Designing a minibinder for a DinB-like domain-containing protein

The starting design is a 68-residue helical minibinder that sits with the loop between its third and fourth helices against a DinB-like domain-containing protein.

Target sequence: MKKSNITKMPDYYDRYINLVEDIELLDAFDKSIEQIQQIDMEQLLLLGDRVYAPEKWTIKQIIQHITDTERVFTERTTRFARQDGVTPQGFDENLFAENAKVDHRTLESLLNEMKAVRLASRAMFEGFDDETIQNSGNNYNMEMSVLAMGYTMIGHQIHHFNIIKERYLPLLQG

Starting binder: MTLEEFVDLADKAKNPKYTKQVKKYIEKGGDAMTFILKEGDGSNPRAVILYRLLKYHPDFDVEKYLNQ

Folding the sequences together gives this model.
């Protein structure tokens, strides 16, 4: 199944889905894992805890946010795939980022967790047949398919990696 | 989805910190949709709901709503 097989593009989450190439979903998962592995650790370690504006997340908080969001989204995806009819609860991303207490963790350990969670997501999507991957759930009165959830998770990573590149990495030059 | 349905969803998806940030941006002369697109995240249901509310009901007075 490819991105072009999504029959109904979800509002707001299309911003993430549209960042992903129109390739097979499992290939897109593989590329996302390669992105994590190819992060320039030297640049991020040099950047440290610097932020581009007051009240912004550090790099460590962004990485854990991607991981936390994926855990929540895969729980929703499981429910949509199983057709249990439950409307998922939201979460407070700022509370999660604050209480993750990532300062004591190394950047390497946070990235290893992100990779492990992404690998688990890939294994889940690999197990879906074509009918199941097109199942949909109710996300606050918005229909989202299992297929759309997969591309959303990958696009959410790309979105945050673009923020790091565009807003954080320039801090190294001044 | 009707305006009333979106407002009901927004009321249930309370996020006081995010609401304060949107209000502060508007008070400085900023546009609410610009803030939601730049500073929202798909993990934040209030951001997603306010985006959809303004997308489908662009004349909605979001500043008045947020100040209630």
């Amino acid at each position: 199944m490819k991105k072009s097989n999504i029959t109904k593009m979800p509002d707001y989450y299309d911003r993430y889905i549209n960042l992903v190439e129109d390739i097979e979903l499992l290939d897109a998962f593989d590329k996302s894992i390669e992105q994590i592995q190819q992060i320039d650790m030297e640049q991020l370690l040099l950047l440290g805890d610097r932020v581009y504006a007051p009240e912004k997340w550090t790099i460590k908080q962004i990485i854990q946010h991607i991981t936390d969001t994926e855990r929540v989204f895969t729980e929703r995806t499981t429910r949509f795939a199983r057709q249990d009819g439950v409307t998922p609860q939201g979460f407070d991303e700022n509370l999660f980022a604050e209480n993750a207490k990532v300062d004591h963790r190394t950047l390497e350990s946070l990235l290893n967790e992100m990779k492990a969670v992404r690998l688990a997501s890939r294994a889940m999507f690999e197990g879906f047949d074509d009918e199941t991957i097109q199942n949909s759930g109710n996300n606050y009165n918005m229909e989202m398919s299992v297929l759309a959830m997969g591309y959303t998770m990958i696009g959410h990573q790309i979105h945050h990696f673009n923020i790091i590149k565009e807003r954080y990495l320039p801090l190294l030059q001044g | 989805m009707t305006l009333e349905e979106f407002v009901d969803l927004a009321d249930k998806a309370k996020n006081p910190k995010y609401t304060k940030q949107v209000k502060k941006y508007i008070e400085k002369g900023g546009d609410a949709m610009t803030f939601i697109l730049k500073e929202g995240d798909g993990s934040n249901p209030r951001a997603v709901i306010l985006y959809r509310l303004l997308k489908y009901h662009p004349d909605f007075d979001v500043e008045k709503y947020l100040n209630q």

In that loop, the binder's Asp41 hydrogen-bonds to the target's His65, His156 and His160, while the flanking glycines make backbone hydrogen bonds to target tyrosines. The binder's fourth helix lies along the target's Asp11, Tyr12, Tyr13 and Tyr140.

All structures and effects here come from computer prediction, and real binding may differ. Each step mutates the baseline, the best binder so far, and is compared with it.

1. What does K38Q/D41N/S43Y/N44Y do to the starting design? It comes out far behind in the prediction, with no reliable placement on the target. The set removes the charge of Asp41, which faces the target's histidines, and puts bulky rings where Ser43 and Asn44 meet the target's Phe91 and Glu93. Either could disrupt the loop, but the effects cannot be separated.

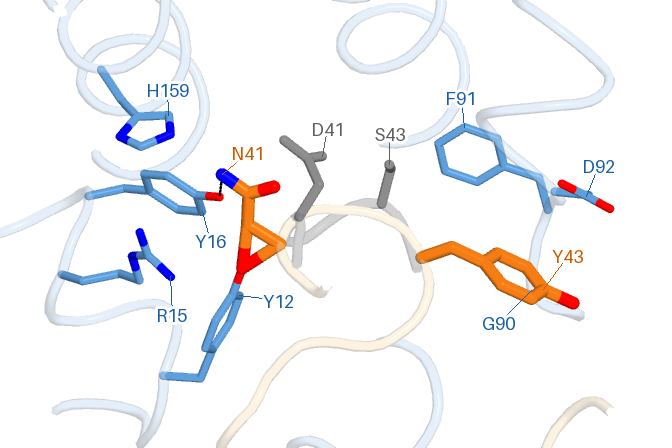
D41N and S43Y near the target's Tyr12, Tyr16 and Phe91, with old side chains gray, new ones orange and target residues blue. Throughout, dashed lines are the polar contacts of just the one model drawn; the text goes by what most predictions agree on, which may be fewer bonds.

2. How does P45A, at the start of the fourth helix, fare? It is predicted to impair binding. Alanine still rests on the target's Tyr140, but the binder's Gly40 loses its backbone hydrogen bond to the target's Tyr12, and Lys38 leaves the target's Arg167. Proline's rigidity may help position the preceding loop in this sequence.

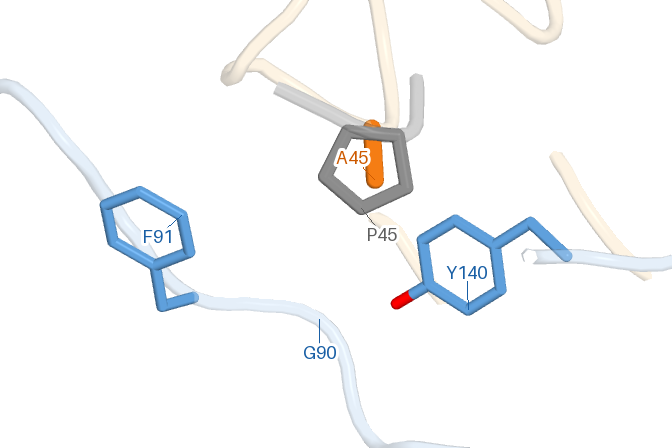
P45A beside the target's Gly90, Phe91 and Tyr140.

3. What follows from K38Y/E39L/N44V/K55R? The set is predicted to destabilize the complex severely, and the binder's position becomes uncertain. Leucine cannot replace the salt bridge from Glu39 to the target's Lys56, and valine removes a polar group beside the target's Glu93. These are plausible costs, though neither is tested alone.

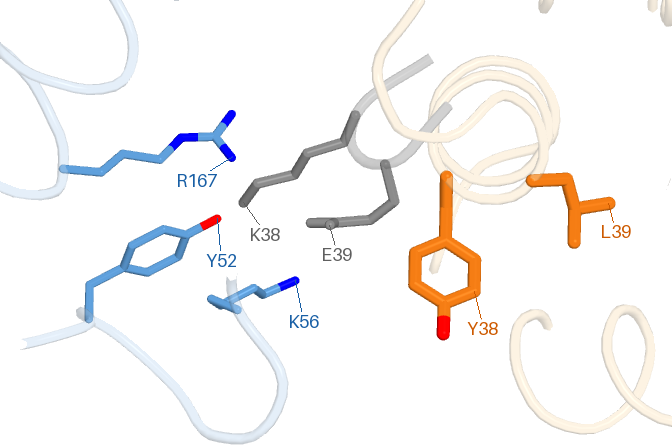
E39L and K38Y, overlaid on the earlier design's pose, with the target's Tyr52, Lys56 and Arg167.

4. Where does A10L/K38E/P45A/R46F land? It comes out ahead in the prediction and becomes the baseline. The binder's Leu10 and Phe46 make no lasting target contact, Glu38 only grazes the target's Arg167, and Ala45 stays on the target's Tyr140. The contacts do not explain the gain. Since P45A alone did worse, its companions probably matter, perhaps through packing within the binder.

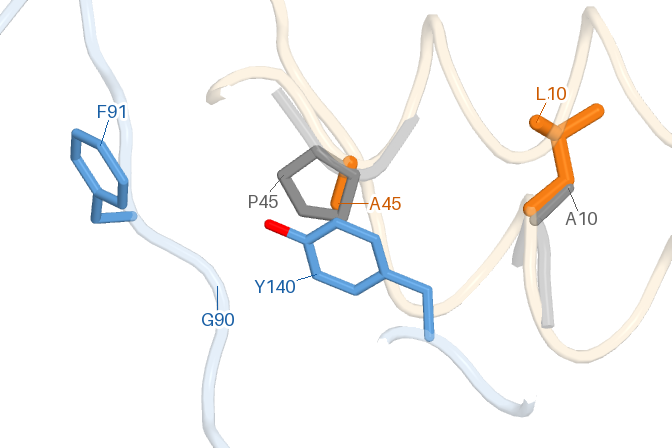
P45A and A10L, with the target's Gly90, Phe91 and Tyr140.

5. What difference does A45M make? Predicted binding is essentially unchanged, so Ala45 stays. Methionine lies against the target's Tyr140 as alanine does, and the binder's Leu9 now reaches that ring too. The site seems to have room for a longer side chain without rewarding it.

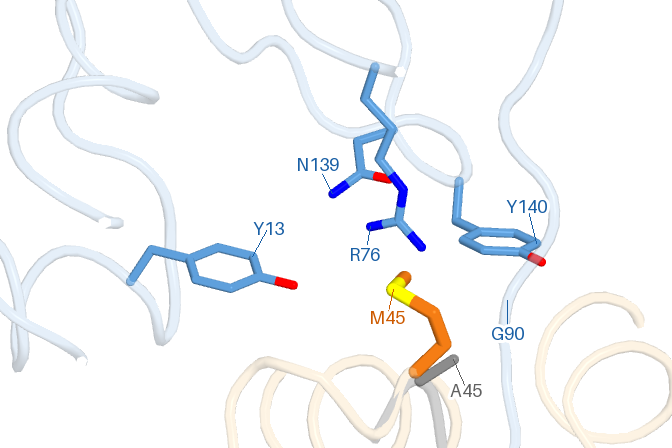
A45M among the target's Tyr13, Arg76 and Tyr140.

6. How does the complex respond to L9Y/D41E/S43T/R52I? A large loss of binding is predicted, and no dependable pose emerges. Glutamate keeps the charge of Asp41 but has a longer reach, which may not suit the target's histidines. Isoleucine also gives up the salt bridge from Arg52 to the target's Asp11, so length alone cannot be blamed.

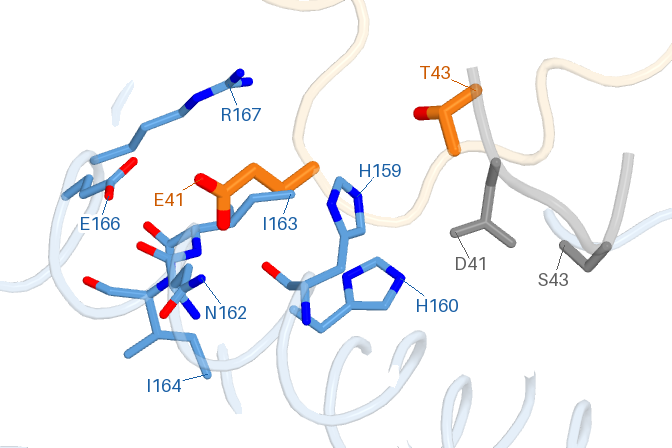
D41E and S43T, overlaid on the earlier design's pose, with the target's His159, His160 and Arg167.

7. What happens with K17Y/G40V/D41Y/I49F? The variant comes out behind in the prediction. Tyr41 packs against the target's Trp57, His65 and His160 and finds new hydrogen bonds, but loses aspartate's side-chain bonds to the histidines. Val40 drops the backbone bond to the target's Tyr12. Tyr17 stays on the target's Asn94, and Phe49 extends to the target's Asn141. The new contacts apparently do not make up for the original loop network.

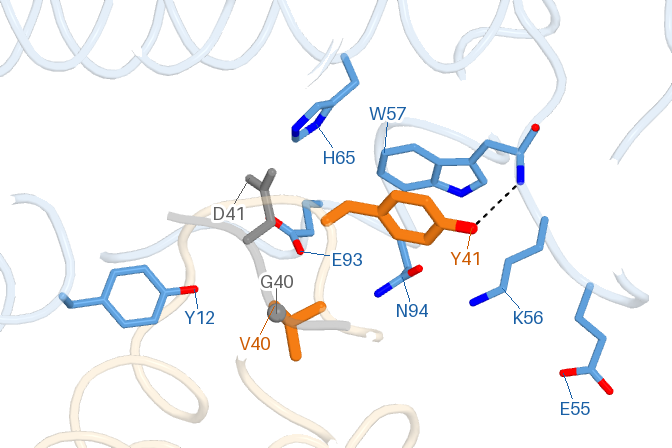
D41Y and G40V near the target's Tyr12, Trp57, His65 and Glu93.

8. What is the effect of I36V/L37I/D41V/Y51F? It is predicted to impair binding sharply, leaving the docking unresolved. Three mutations look conservative, although isoleucine changes the shape presented to the target's Arg15. D41V is the greatest chemical change and a likely contributor, since valine's side chain cannot hydrogen-bond to the target's histidines.

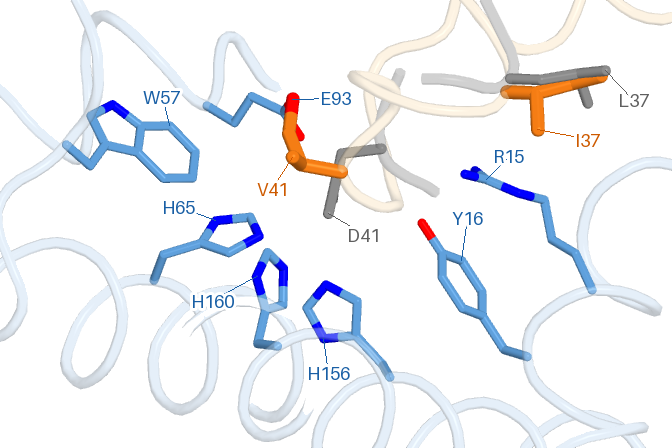
D41V and L37I, with the target's Arg15, His65, His156 and His160.

9. What about Y18F, in the second helix? This mutation is predicted to stabilize the complex and is carried forward. Neither ring keeps steady contact with the target, so the interface offers no direct explanation. Removing the hydroxyl may suit the binder's own packing.

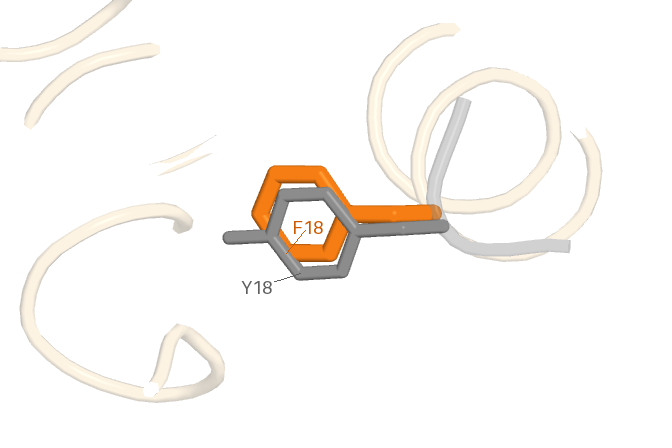
Y18F, with no target residue close enough to be drawn.

10. How does I36V/L37H/D41K/Y51R compare? It falls far behind in the prediction and has no trustworthy pose. Lysine reverses the charge facing the target's histidines. Meanwhile, more polar side chains replace Leu37 and Tyr51, which pack against the target's Arg15 and Tyr12 respectively. Both hydrogen bonding and packing probably suffer.

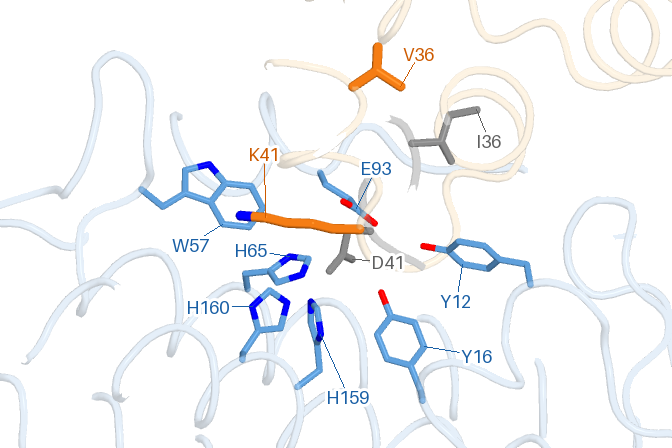
D41K and I36V near the target's Tyr12, His65 and His160.

11. What comes of N15S/L37Q/V48I/Y56R? The prediction is a strongly destabilized complex whose arrangement is unclear. In the baseline, the binder's Asn15 hydrogen-bonds to the target's Glu93, and the binder's Tyr56 to the target's Asp11. Both are replaced, as is Leu37, while isoleucine may crowd the target's Tyr12 and Tyr13, where Val48 fits. No single cause stands out.

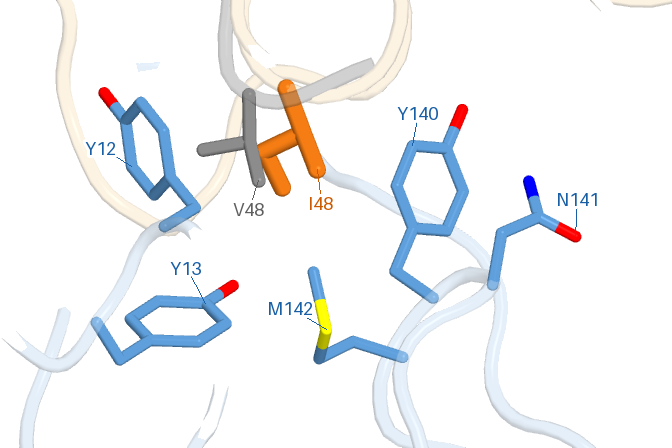
V48I among the target's Tyr12, Tyr13, Tyr140 and Met142.

12. What does Y51L do by itself? It is predicted to impair binding greatly. Leucine still touches the target's Tyr12 but no longer its Asp11. Elsewhere, Leu37 stops packing on the target's Arg15, and Gly40 loses its backbone bond to the target's Tyr12. The broad ring of Tyr51 therefore seems to support the seating of the loop as well as its own patch.

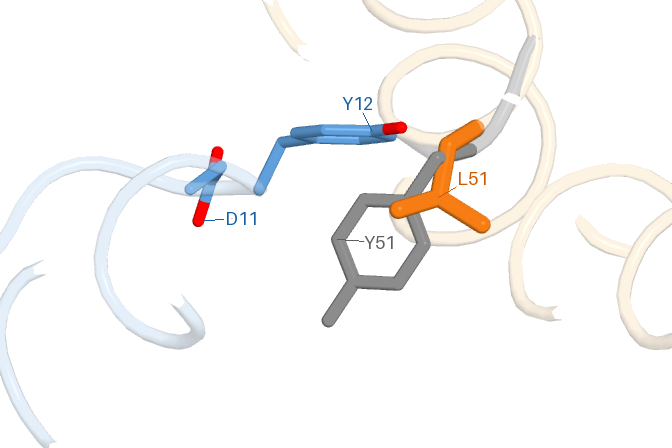
Y51L beside the target's Asp11 and Tyr12.

13. How does D8K/N15T/K24E/E27A turn out? It is predicted to improve binding, and all four mutations enter the baseline. Only the binder's residue 15 touches the target, where threonine trades asparagine's hydrogen bond to the target's Glu93 for packing on its Asp92. The others alter charges in the first two helices, away from the interface. The benefit could come from either source.

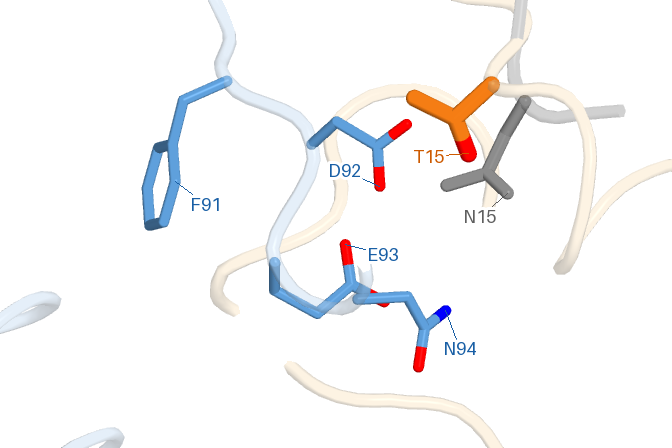
N15T near the target's Phe91, Asp92, Glu93 and Asn94.

14. Where does T15N/E24K/A45P/F46M leave the design? It comes out behind in the prediction. The binder's Asn15 only brushes the target's Asp92, while Pro45 keeps the contact with the target's Tyr140. The hydrogen bond to the target's Glu93 passes from Asn44 to Ser43, and Asp41 now lies close to that like-charged glutamate. Repulsion may contribute, as may changes within the binder at positions 24 and 46.

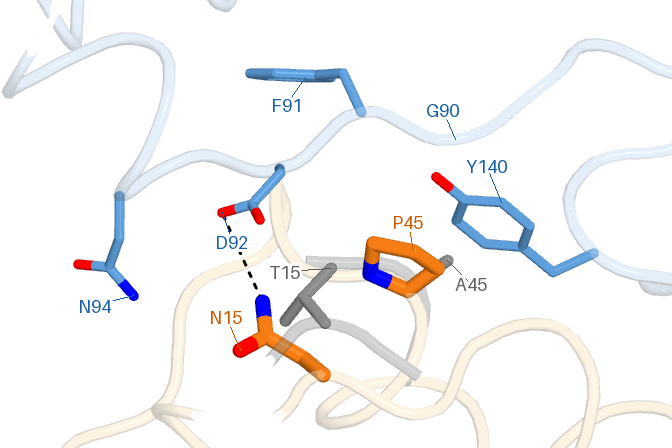
A45P and T15N, with the target's Phe91, Asp92 and Tyr140.

15. What results from K17L/L37Q/E39Y/G40Y? Binding is predicted to be much poorer, with no convincing placement. The set removes the salt bridge from Glu39 to the target's Lys56 and changes the side chains resting on the target's Asn94 and Arg15. It also puts a large ring at Gly40, whose flexibility may be needed for the backbone bond to the target's Tyr12.

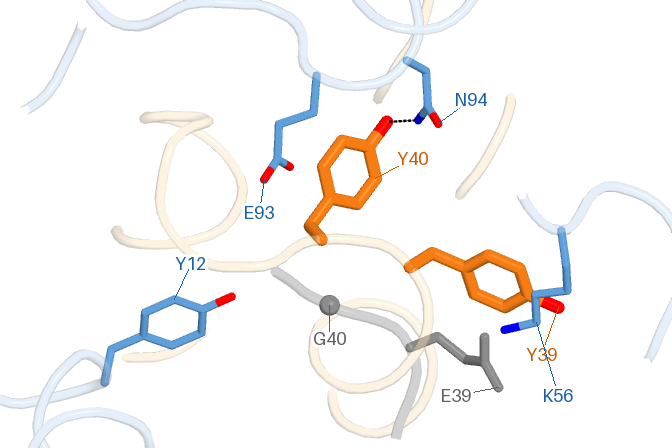
G40Y and E39Y near the target's Tyr12, Lys56 and Glu93.

16. How does the binder take D41E/G42E/Y51K/R52M? These mutations are predicted to destabilize the complex heavily, and the pose is left in doubt. Glu42 adds bulk and charge where glycine's backbone bonds to the target's Tyr13 and Tyr16, next to a lengthened residue 41. The ring of Tyr51 and the charge of Arg52 also go, so both loop and helix may lose their hold.

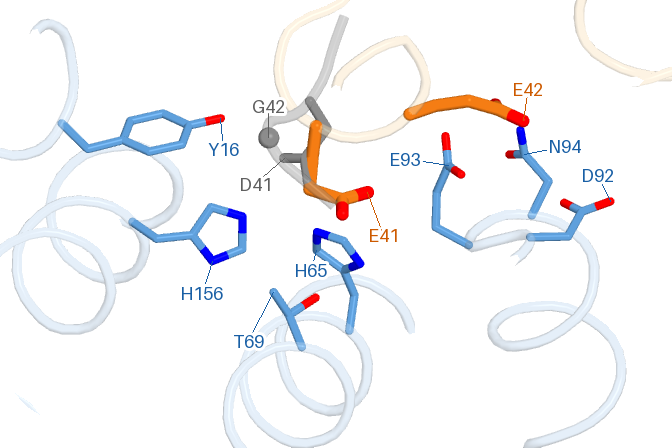
D41E and G42E, overlaid on the earlier design's pose, with the target's Tyr16, His65, Glu93 and His156.

17. What does G40D/S43N/Y51V/R52M bring? It comes out far behind in the prediction, without a settled position on the target. Here Asp41 is intact, so it is evidently not sufficient. Shrinking Tyr51 echoes step 12, methionine cannot form a salt bridge with the target's Asp11, and the loop mutations may add strain.

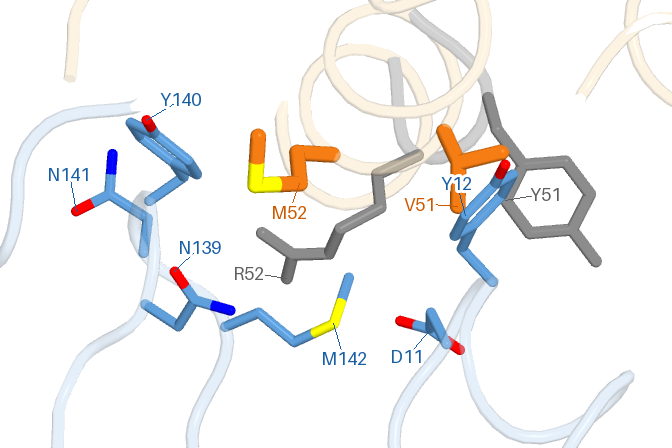
R52M and Y51V near the target's Asp11, Tyr12 and Met142.

18. What is the effect of K17H, in the second helix? It is predicted to impair binding, so Lys17 stays. Both side chains lie against the target's Asn94, and the contacts do not account for the difference. Lysine's positive charge may better suit the target's nearby acidic residues, such as Asp92 and Glu98.

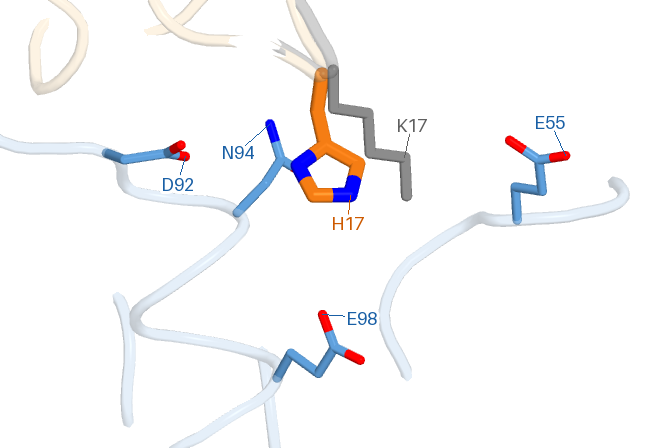
K17H with the target's Glu55, Asp92, Asn94 and Glu98.

The best design overall is the baseline from step 13, which carries D8K/A10L/N15T/Y18F/K24E/E27A/K38E/P45A/R46F. It comes out far ahead of the start in the prediction, and its interface is modelled with confidence.

Final binder: MTLEEFVKLLDKAKTPKFTKQVKEYIAKGGDAMTFILEEGDGSNAFAVILYRLLKYHPDFDVEKYLNQ

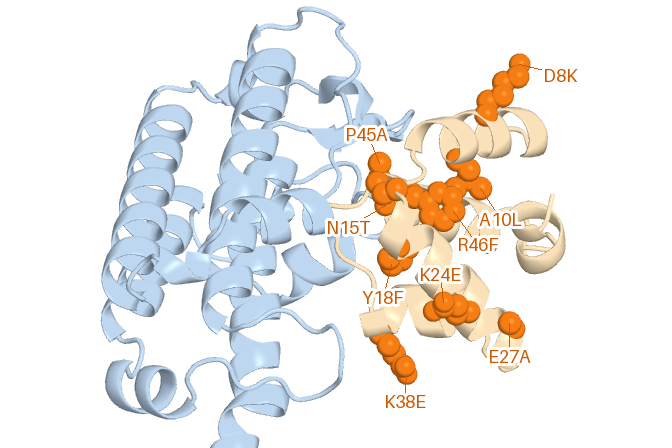
The final complex, with the target pale blue, the binder pale orange and side chains that differ from the start as orange spheres.

For this target, the predictions favor a compact loop with aspartate at binder position 41, facing the target's His65, His156 and His160. Glycines at 40 and 42 let the backbone bond to the target's Tyr12, Tyr13 and Tyr16, and small polar residues follow at 43 and 44. Just before the loop, the favored design keeps Leu37 against the target's Arg15 and Glu39 paired with the target's Lys56. Changes at these positions were only tried in groups, so their individual importance is inferred.

On the fourth helix, the clearest preference is for Tyr51 over leucine, against the target's Asp11 and Tyr12. The binder's Arg52, Lys55 and Tyr56 surround that aspartate with positive charge and hydrogen bonding, while Val48 and Ile49 supply nonpolar packing on target tyrosines. Position 45 accepts alanine or methionine in the improved background. Beside the target's Asn94, lysine is favored over histidine at binder position 17.

The predictions argue against crowding the loop, replacing Asp41, shrinking Tyr51 or removing the charges that pair with the target. The predicted gains come with these central contacts intact, from mutations at the edge of the interface or away from it, including phenylalanine at binder position 18.